A binder for this site on a UspA-like universal stress protein from Thermodesulfobacteriota has to cope with mixed chemistry. The target's helices and loops expose aromatic and aliphatic side chains right beside acidic and basic ones, so covering a greasy patch can also mean taking water away from a charge. The structures and binding effects described here all come from computation, and experiments might tell a different story.

The target sequence: MGVPNVSIRKILYTTNLSETGRHAFAYAASLSKLYGSKLTVLHVVDEQPELDHRLVGYMPKDLWEEIKDRDQNEAKEILLGRKRDNSVIVGECVDRYCSELQDDSGTEAAISYDVMVKLGDPVKEIVKVAVEQNYDLIVVGRHRHSKFHDIVHRGTIRSLLDATRLPVFVVQIPE

The starting design, a 68-residue minibinder: SEDEERDRELKKHLYEAAKRIVSDLIALGVEDPEEYKRVLERVRHGSIVEMRNALINYFLEVEELRRR

Backbone model:
């Protein structure tokens, strides 16, 4: 029995666009450079089934729908940066994201990557993209600071590991 | 601008709903109530994307705890 051949041609970095997710991007970018891999940044706008009905009592349905629309627009603005729909890497949006990393790390070179925004269940959409478009590695960030990050991660990272056979690189985010 | 003002209003609604959901989580007996409160205050100053994600995660946990 031999060691498996490992080929990392396509890396899928997933982010919830939290302020702390940029650390994991730096690792995904480093791996992309090391392997010469294509890098894609994926954000999934969470859309749970009938959540507007289920949230009744905490949030009016029309208000929740407006907030979902603003989430989608904000996510696109952050990742795409431009109103044009050229099939190009969204430099300005991710340059803003990368600028925060460069302030911490200094001289990181420009990174080439694609951007993808999906609407749906995060785990289902991540696995769907990774399988259908033949990604070799999924990169995610994880807060280590407290038990509460288990609430944020519990439904995503654990479910992701259960839902896919692909390697998942979990970046522990420093405090 | 009107868009910036509306975003501030939406963030206020998001924060108030999240506060109520965290209160219900604490009443349901979560292990570290103070950590829930600390995280809530951290996301208060976040983007709509961040606040909406936090609210969804808090709410999904309420539903899970109520099913038990």
């Amino acid at each position: 029995m031999g060691v498996p051949n490992v080929s990392i041609r396509k890396i899928l970095y997933t982010t919830n666009l939290s302020e702390t997710g940029r650390h994991a991007f730096a690792y995904a970018a480093s791996l992309s450079k090391l392997y010469g891999s294509k890098l894609t940044v994926l954000h999934v706008v969470d859309e749970q089934p009938e959540l507007d009905h289920r949230l009744v009592g905490y949030m009016p349905k029309d208000l929740w729908e407006e907030i979902k629309d603003r989430d989608q627009n904000e996510a696109k603005e952050i990742l795409l940066g431009r109103k044009r729909d050229n099939s190009v890497i969204v430099g300005e949006c991710v340059d803003r994201y990368c600028s925060e990393l460069q302030d911490d790390s200094g001289t990181e070179a420009a990174i080439s990557y694609d951007v993808m925004v999906k609407l749906g269940d995060p785990v289902k959409e991540i696995v769907k993209v990774a399988v259908e478009q033949n990604y070799d590695l999924i990169v995610v960030g994880r807060h280590r600071h407290s038990k509460f990050h288990d609430i944020v991660h519990r439904g995503t990272i654990r479910s992701l590991l259960d839902a896919t056979r692909l390697p998942v690189f979990v970046v522990q985010i420093p405090e | 601008s009107e868009d910036e003002e509306r975003d501030r209003e939406l963030k206020k609604h998001l924060y108030e709903a999240a506060k109520r959901i965290v209160s219900d989580l604490i009443a349901l007996g979560v292990e570290d109530p103070e950590e829930y409160k600390r995280v809530l205050e951290r996301v208060r100053h976040g983007s709509i994307v961040e606040m909406r994600n936090a609210l969804i995660n808090y709410f999904l946990e309420v539903e899970e705890l109520r099913r038990r």

The binder has three helices. Helix 1 runs along target residues Y58, L63, I67 and R70, while helix 2 meets target F148. Helix 3 lies against target L51, W64 and D71. Each trial makes replacements in the best design so far and is compared with it.

The first trial combines D7→R and N57→S, and predicted affinity rises. In helix 1, D7 formed a salt bridge with target R70. The arginine sits near that like charge but reaches target E74 and E77, while binder D3 takes over the bridge to R70. In helix 3, N57 only grazed the target, whereas serine hydrogen-bonds to the backbone of target I151 and rests against target R154. Either replacement could be responsible, and both are carried forward.

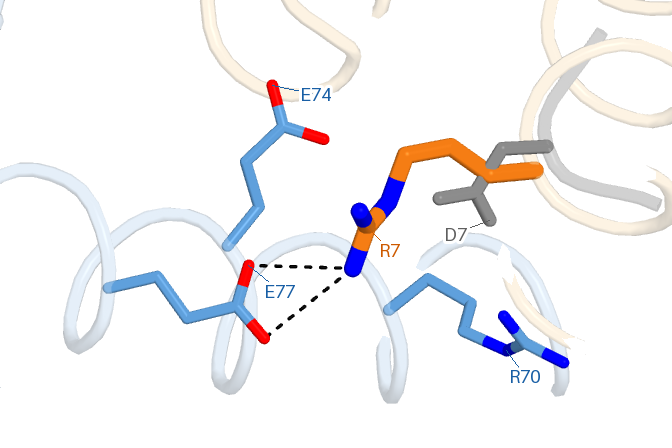
D7→R beside target R70, E74 and E77, with the old side chain in gray, the new one in orange and target residues in blue. Dashes in these pictures mark polar contacts in a single prediction; only those that persist from model to model count as bonds in the text.

With A17→E and I56→V, predicted affinity falls sharply. E17 presses against target Y58 and M59, which alanine only brushed, putting a charge on a largely nonpolar surface. In helix 3, valine keeps isoleucine's contacts with target L51 and W64 but no longer reaches target D46. Both changes are plausible costs, and neither is kept.

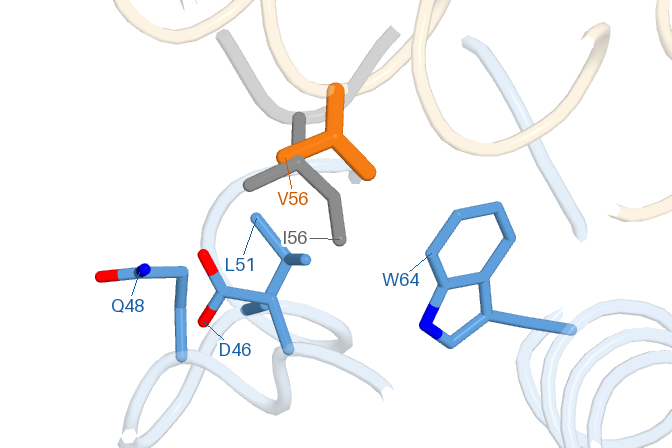
I56→V with target D46, Q48, L51 and W64.

D32→Y with L55→E also brings a steep fall in predicted affinity. Position 32, in a binder loop, makes no lasting contact in either form. Binder L55 nestled against target L55 and W64, while glutamate merely skims target M59 and W64. Swapping a hydrophobic contact for a carboxylate is the likelier cause.

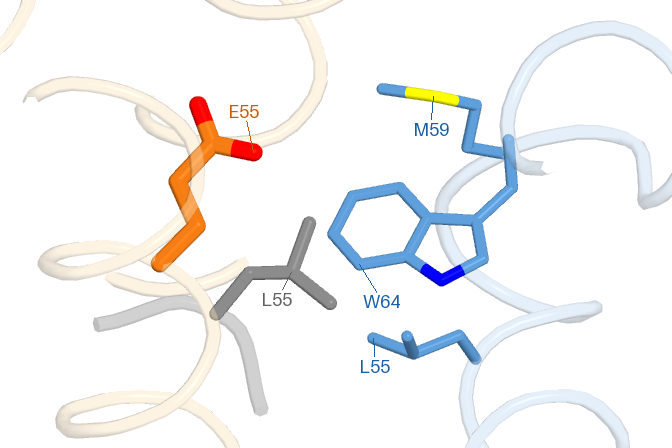
L55→E with target L55, M59 and W64.

Next come H13→V and L14→F in helix 1, and predicted affinity drops a long way. V13 keeps histidine's contact with target L63 and adds I67. The phenylalanine leaves target I67, where leucine sat, for M59, A75, I78 and L79, and binder I48 loses target R70 and D71. The larger ring may be shifting the binder out of its original fit.

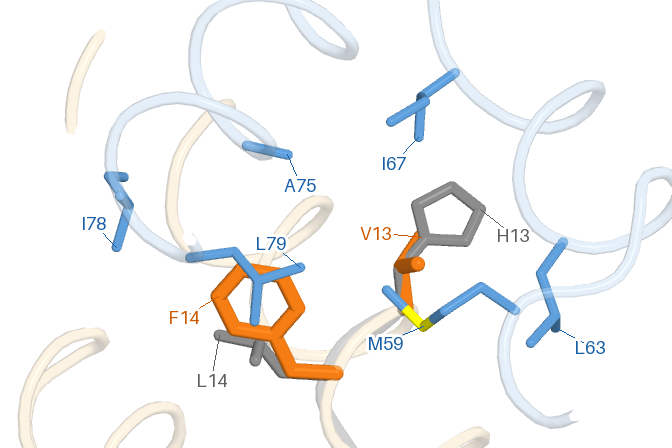
L14→F and H13→V, with the old binder laid onto the new pose, among target M59, L63, I67, A75, I78 and L79.

After R6→Q and S57→G, predicted affinity is essentially unchanged. Q6 trades arginine's salt bridge with target E66 for hydrogen bonds to target E66 and R70. Glycine gives up serine's hydrogen bond and hardly meets target I151. Unless the effects cancel, neither the bridge nor the serine hydroxyl seems essential. The best design so far keeps R6 and S57.

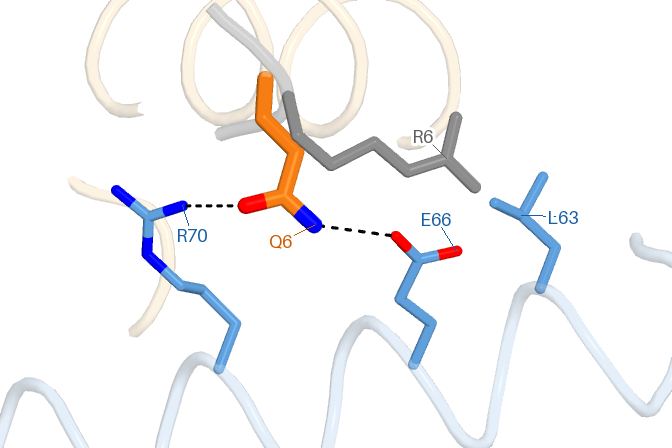
R6→Q with target L63, E66 and R70.

The pair R20→T and R52→W sends predicted affinity far down. In helix 1, R20 hydrogen-bonded to the backbone of target G57 and Y58, which the short threonine does not do. In helix 3, R52 laid its chain along target W64, I67 and K68, bonded to the backbone of target D46 and formed a salt bridge with target D71. Tryptophan covers much the same surface without those polar links, suggesting that coverage alone is insufficient.

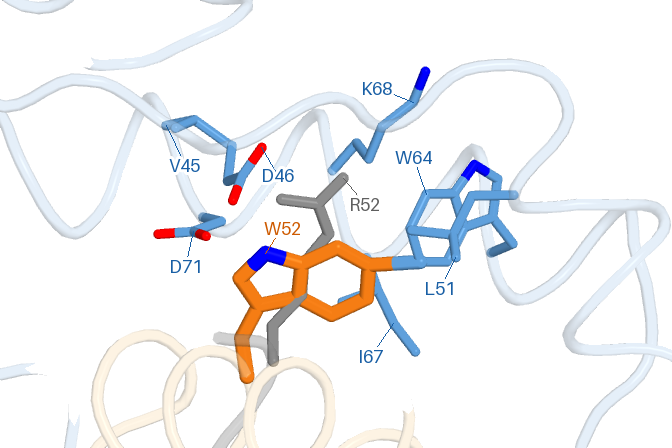
R52→W with target D46, L51, W64, I67, K68 and D71.

Predicted affinity falls with R20→I and S57→E. Isoleucine still touches target Y58, but the backbone hydrogen bonds are gone again. Glutamate loses serine's hydrogen bond and sits loosely near target F148, I151 and D150, the last a like charge. Either loss of fit could account for the decline.

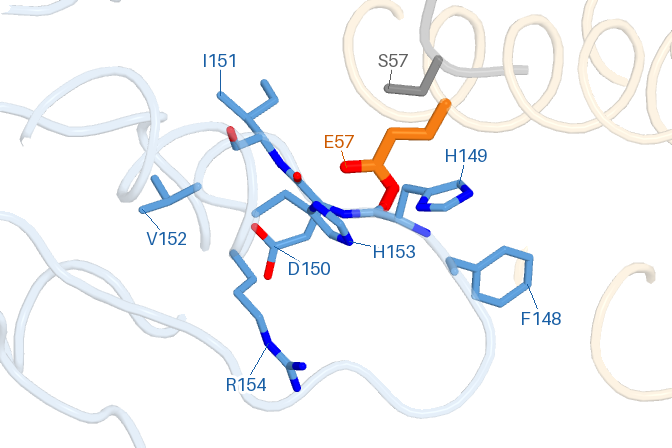
S57→E beside the target stretch from F148 to R154.

When E35→D is paired with E63→K, predicted affinity falls heavily. In helix 2, D35 stays against target K147 and adds a salt bridge to it. In helix 3, the charge reversal swaps a bridge with target R54 for one with target E50, and binder L60 loses target Q48 and R154. The new bridges look reasonable, so the cost may lie in disturbing this end of helix 3.

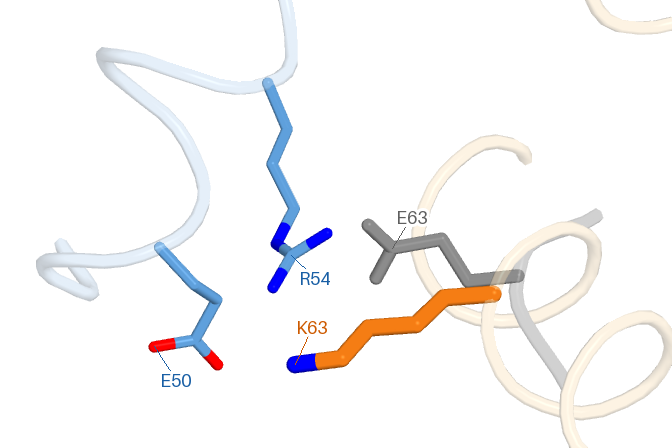
E63→K with target E50 and R54.

The next trial makes V49→I and N53→Q in helix 3, and predicted affinity rises. Isoleucine keeps valine's contacts with target D71 and E74 and exchanges target L17 for A75. N53 only brushed its surroundings, but the longer glutamine hydrogen-bonds to target D46 and lies against target V152. Each adds one carbon, which probably improves reach without changing chemical character. Both join the best design so far, in which S57 now bonds to the backbone of target V152.

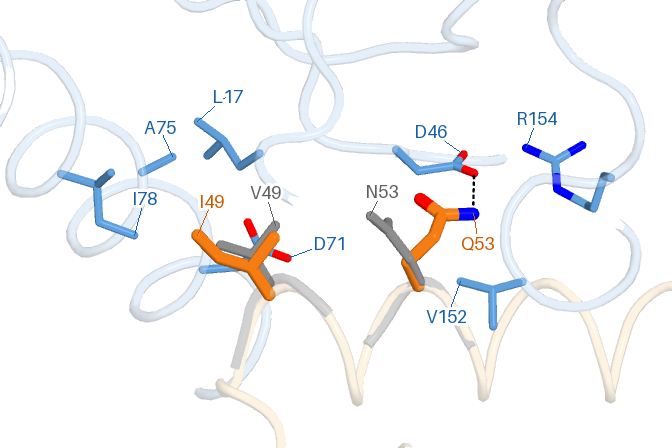
V49→I and N53→Q with target L17, D46, D71, A75 and V152.

E35→L and I48→H together lower predicted affinity sharply. Leucine loses glutamate's contact with target K147. At the start of helix 3, I48 leaned on target R70 and D71, whereas histidine only grazes D71 and E74. Charged side chains have nonpolar stems, and isoleucine may fit against those better than a polar ring does.

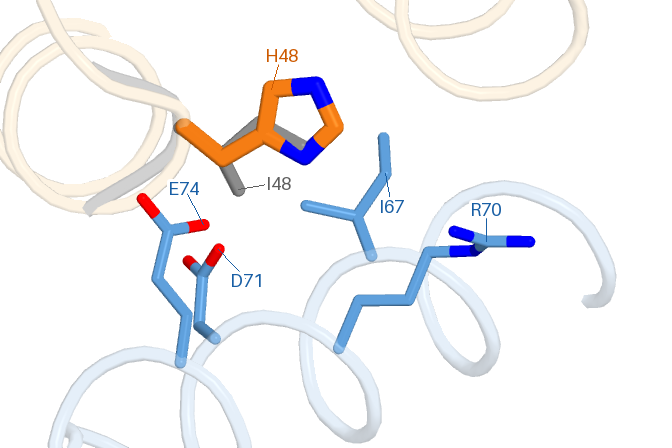
I48→H with target I67, R70, D71 and E74.

A large fall in predicted affinity follows I21→N and S57→K. In helix 1, asparagine keeps isoleucine's contact with target Y58 and adds a hydrogen bond, though binder D24 no longer lies against the ring. Lysine touches target I151 but gives up serine's contacts with target V152 and R154. Like glutamate, it may be too large or too charged for a spot where glycine appeared tolerable.

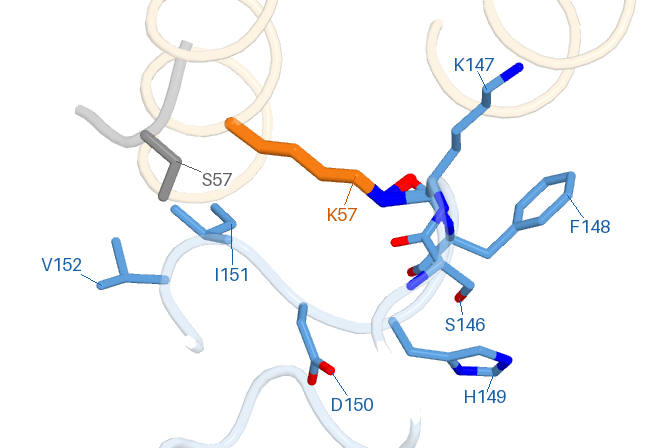
S57→K beside the target stretch from S146 to V152.

With Y36→G and R52→E, predicted affinity plunges. Glycine removes the contact with target I151 and may also loosen helix 2. E52 still touches target W64 and I67, but it loses the bond to the backbone of target D46 and faces target D71 with a like charge. Repulsion where there was a salt bridge is a likely contributor.

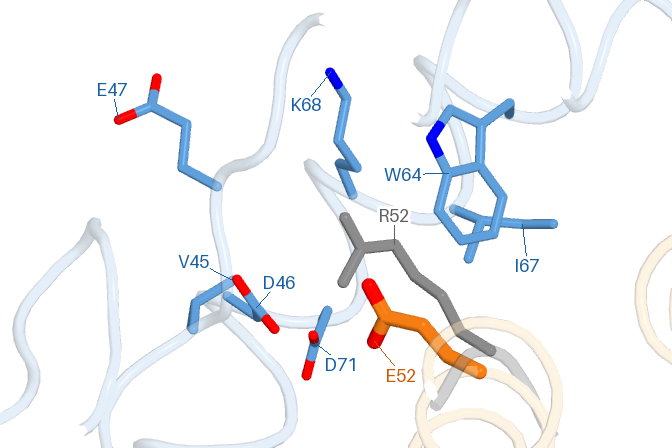
R52→E with target D46, W64, I67, K68 and D71.

Combining R52→W with S57→E leaves predicted affinity far lower. Tryptophan retains only target W64 and I67 from arginine's network, and glutamate touches target V152 without serine's hydrogen bond. Both positions lose their links to the target backbone, consistent with the earlier trials containing these replacements.

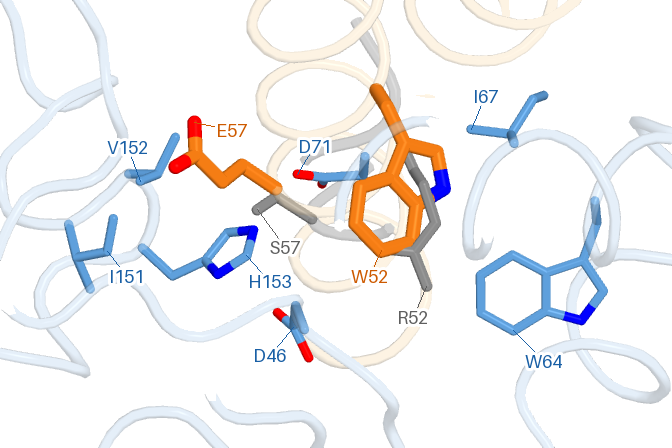
R52→W and S57→E with target D46, W64, I67, D71 and V152.

For I49→R and S57→D, the fall in predicted affinity is again steep. R49 hydrogen-bonds to the backbone of target N16 and touches target L17 and D71, but loses isoleucine's contact with target A75 and forms no salt bridge with the nearby acids. D57 touches target V152 without bonding to it. Aspartate is short, so charge as well as size may matter at position 57.

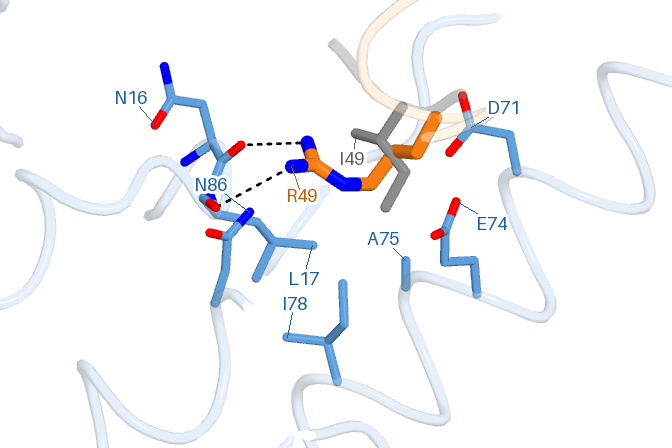
I49→R with target N16, L17, D71, E74 and A75.

Predicted affinity falls sharply with I48→H and F59→K. This time histidine hydrogen-bonds to target D71, but isoleucine's snug contact with target R70 and D71 is still lost. In helix 3, F59 sat among target L51, R54, L55 and Y58. Lysine loses Y58 and brings a positive charge toward R54, probably a poor match for this mostly greasy pocket.

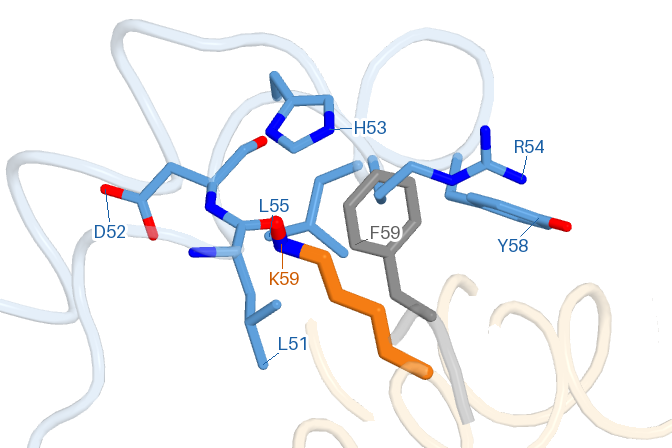
F59→K with target L51, R54, L55 and Y58.

D24→M with E35→D produces a fall in predicted affinity. In helix 1, methionine stays against target Y58 but cannot reproduce aspartate's hydrogen bond to it. D35 again adds a salt bridge with target K147. That bridge may be worth little, or it may be outweighed by the change at position 24.

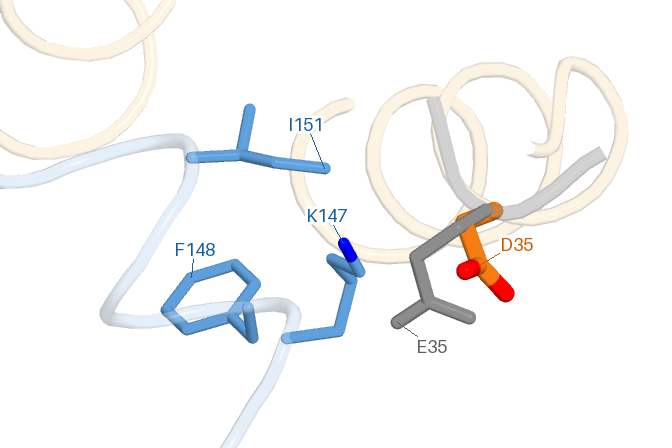
E35→D with target K147, F148 and I151.

The replacements L10→V and I56→S cut predicted affinity severely. In helix 1, L10 spanned target L63, E66, I67 and R70, while valine reaches only I67. Serine scarcely touches target L51 and W64, which I56 covered. Both remove nonpolar bulk, and the result fits the earlier fall when position 56 was shortened to valine.

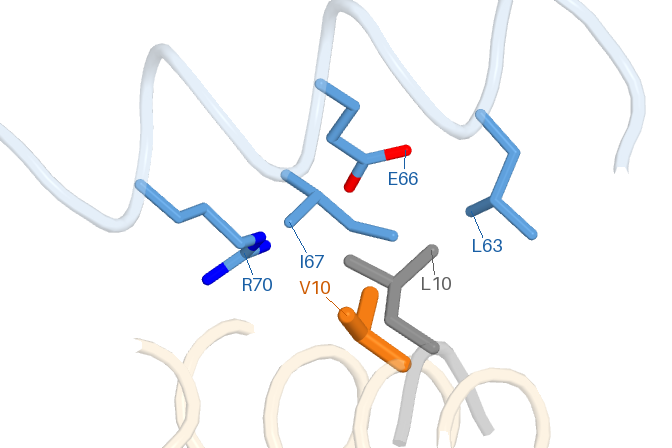
L10→V with target L63, E66, I67 and R70.

With I21→F and S47→D, predicted affinity falls. Phenylalanine leaves target Y58 for L51 and R54, and binder D24 also loses its close fit against Y58. In the binder loop before helix 3, serine brushed target E74, while aspartate makes no persistent contact. The ring may be too bulky, or the new acid unwelcome near E74.

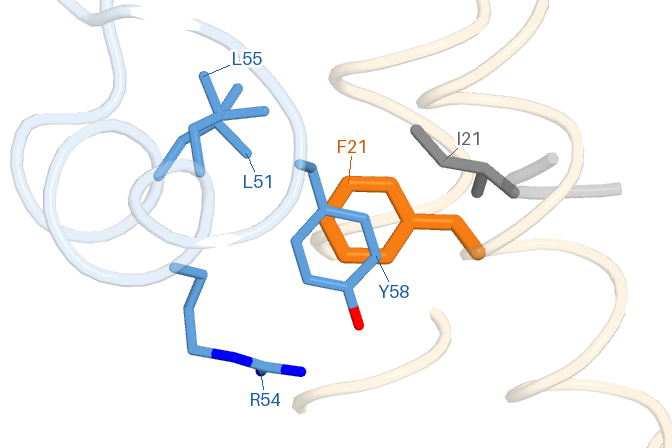
I21→F with target L51, R54, L55 and Y58.

The best design overall carries D7→R, V49→I, N53→Q and N57→S. Its predicted affinity is higher than the starting design's, and its interface is modelled with confidence.

The final sequence: SEDEERRRELKKHLYEAAKRIVSDLIALGVEDPEEYKRVLERVRHGSIIEMRQALISYFLEVEELRRR

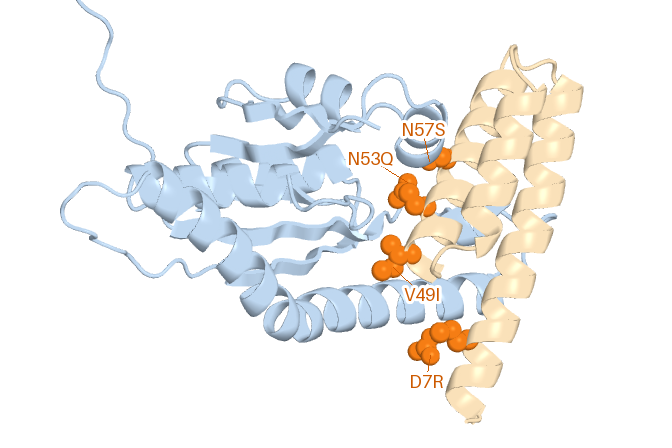
The final complex, with the target in pale blue, the binder in pale orange and side chains that differ from the start as orange spheres.

Every trial changed two positions, so the preferences of single residues remain inferences. The predictions favor a hydrophobic core on binder helix 3, with L55, I56 and F59 covering target L51, L55, W64 and Y58, and isoleucines at 48 and 49 against the target helix bearing D71. On helix 1, they favor keeping binder L10 and L14 against target I67, and I21 against target Y58.

Around that core, they favor well-placed polar groups: binder R52 for target D71 and the D46 backbone, Q53 for target D46, and R20 and D24 for target Y58 and the backbone there. Binder position 57 appears to suit a small, uncharged residue, and E63 is best left facing target R54. The case for binder R7 is less clear, since its salt bridges are absent from the final model.

The predictions argue against shrinking the core side chains, putting charges in their place or at position 57, and substituting large rings at binder positions 14, 21 and 52. A new salt bridge or hydrogen bond is no guarantee of higher predicted affinity, and this target seems to reward one most when the surrounding fit is preserved.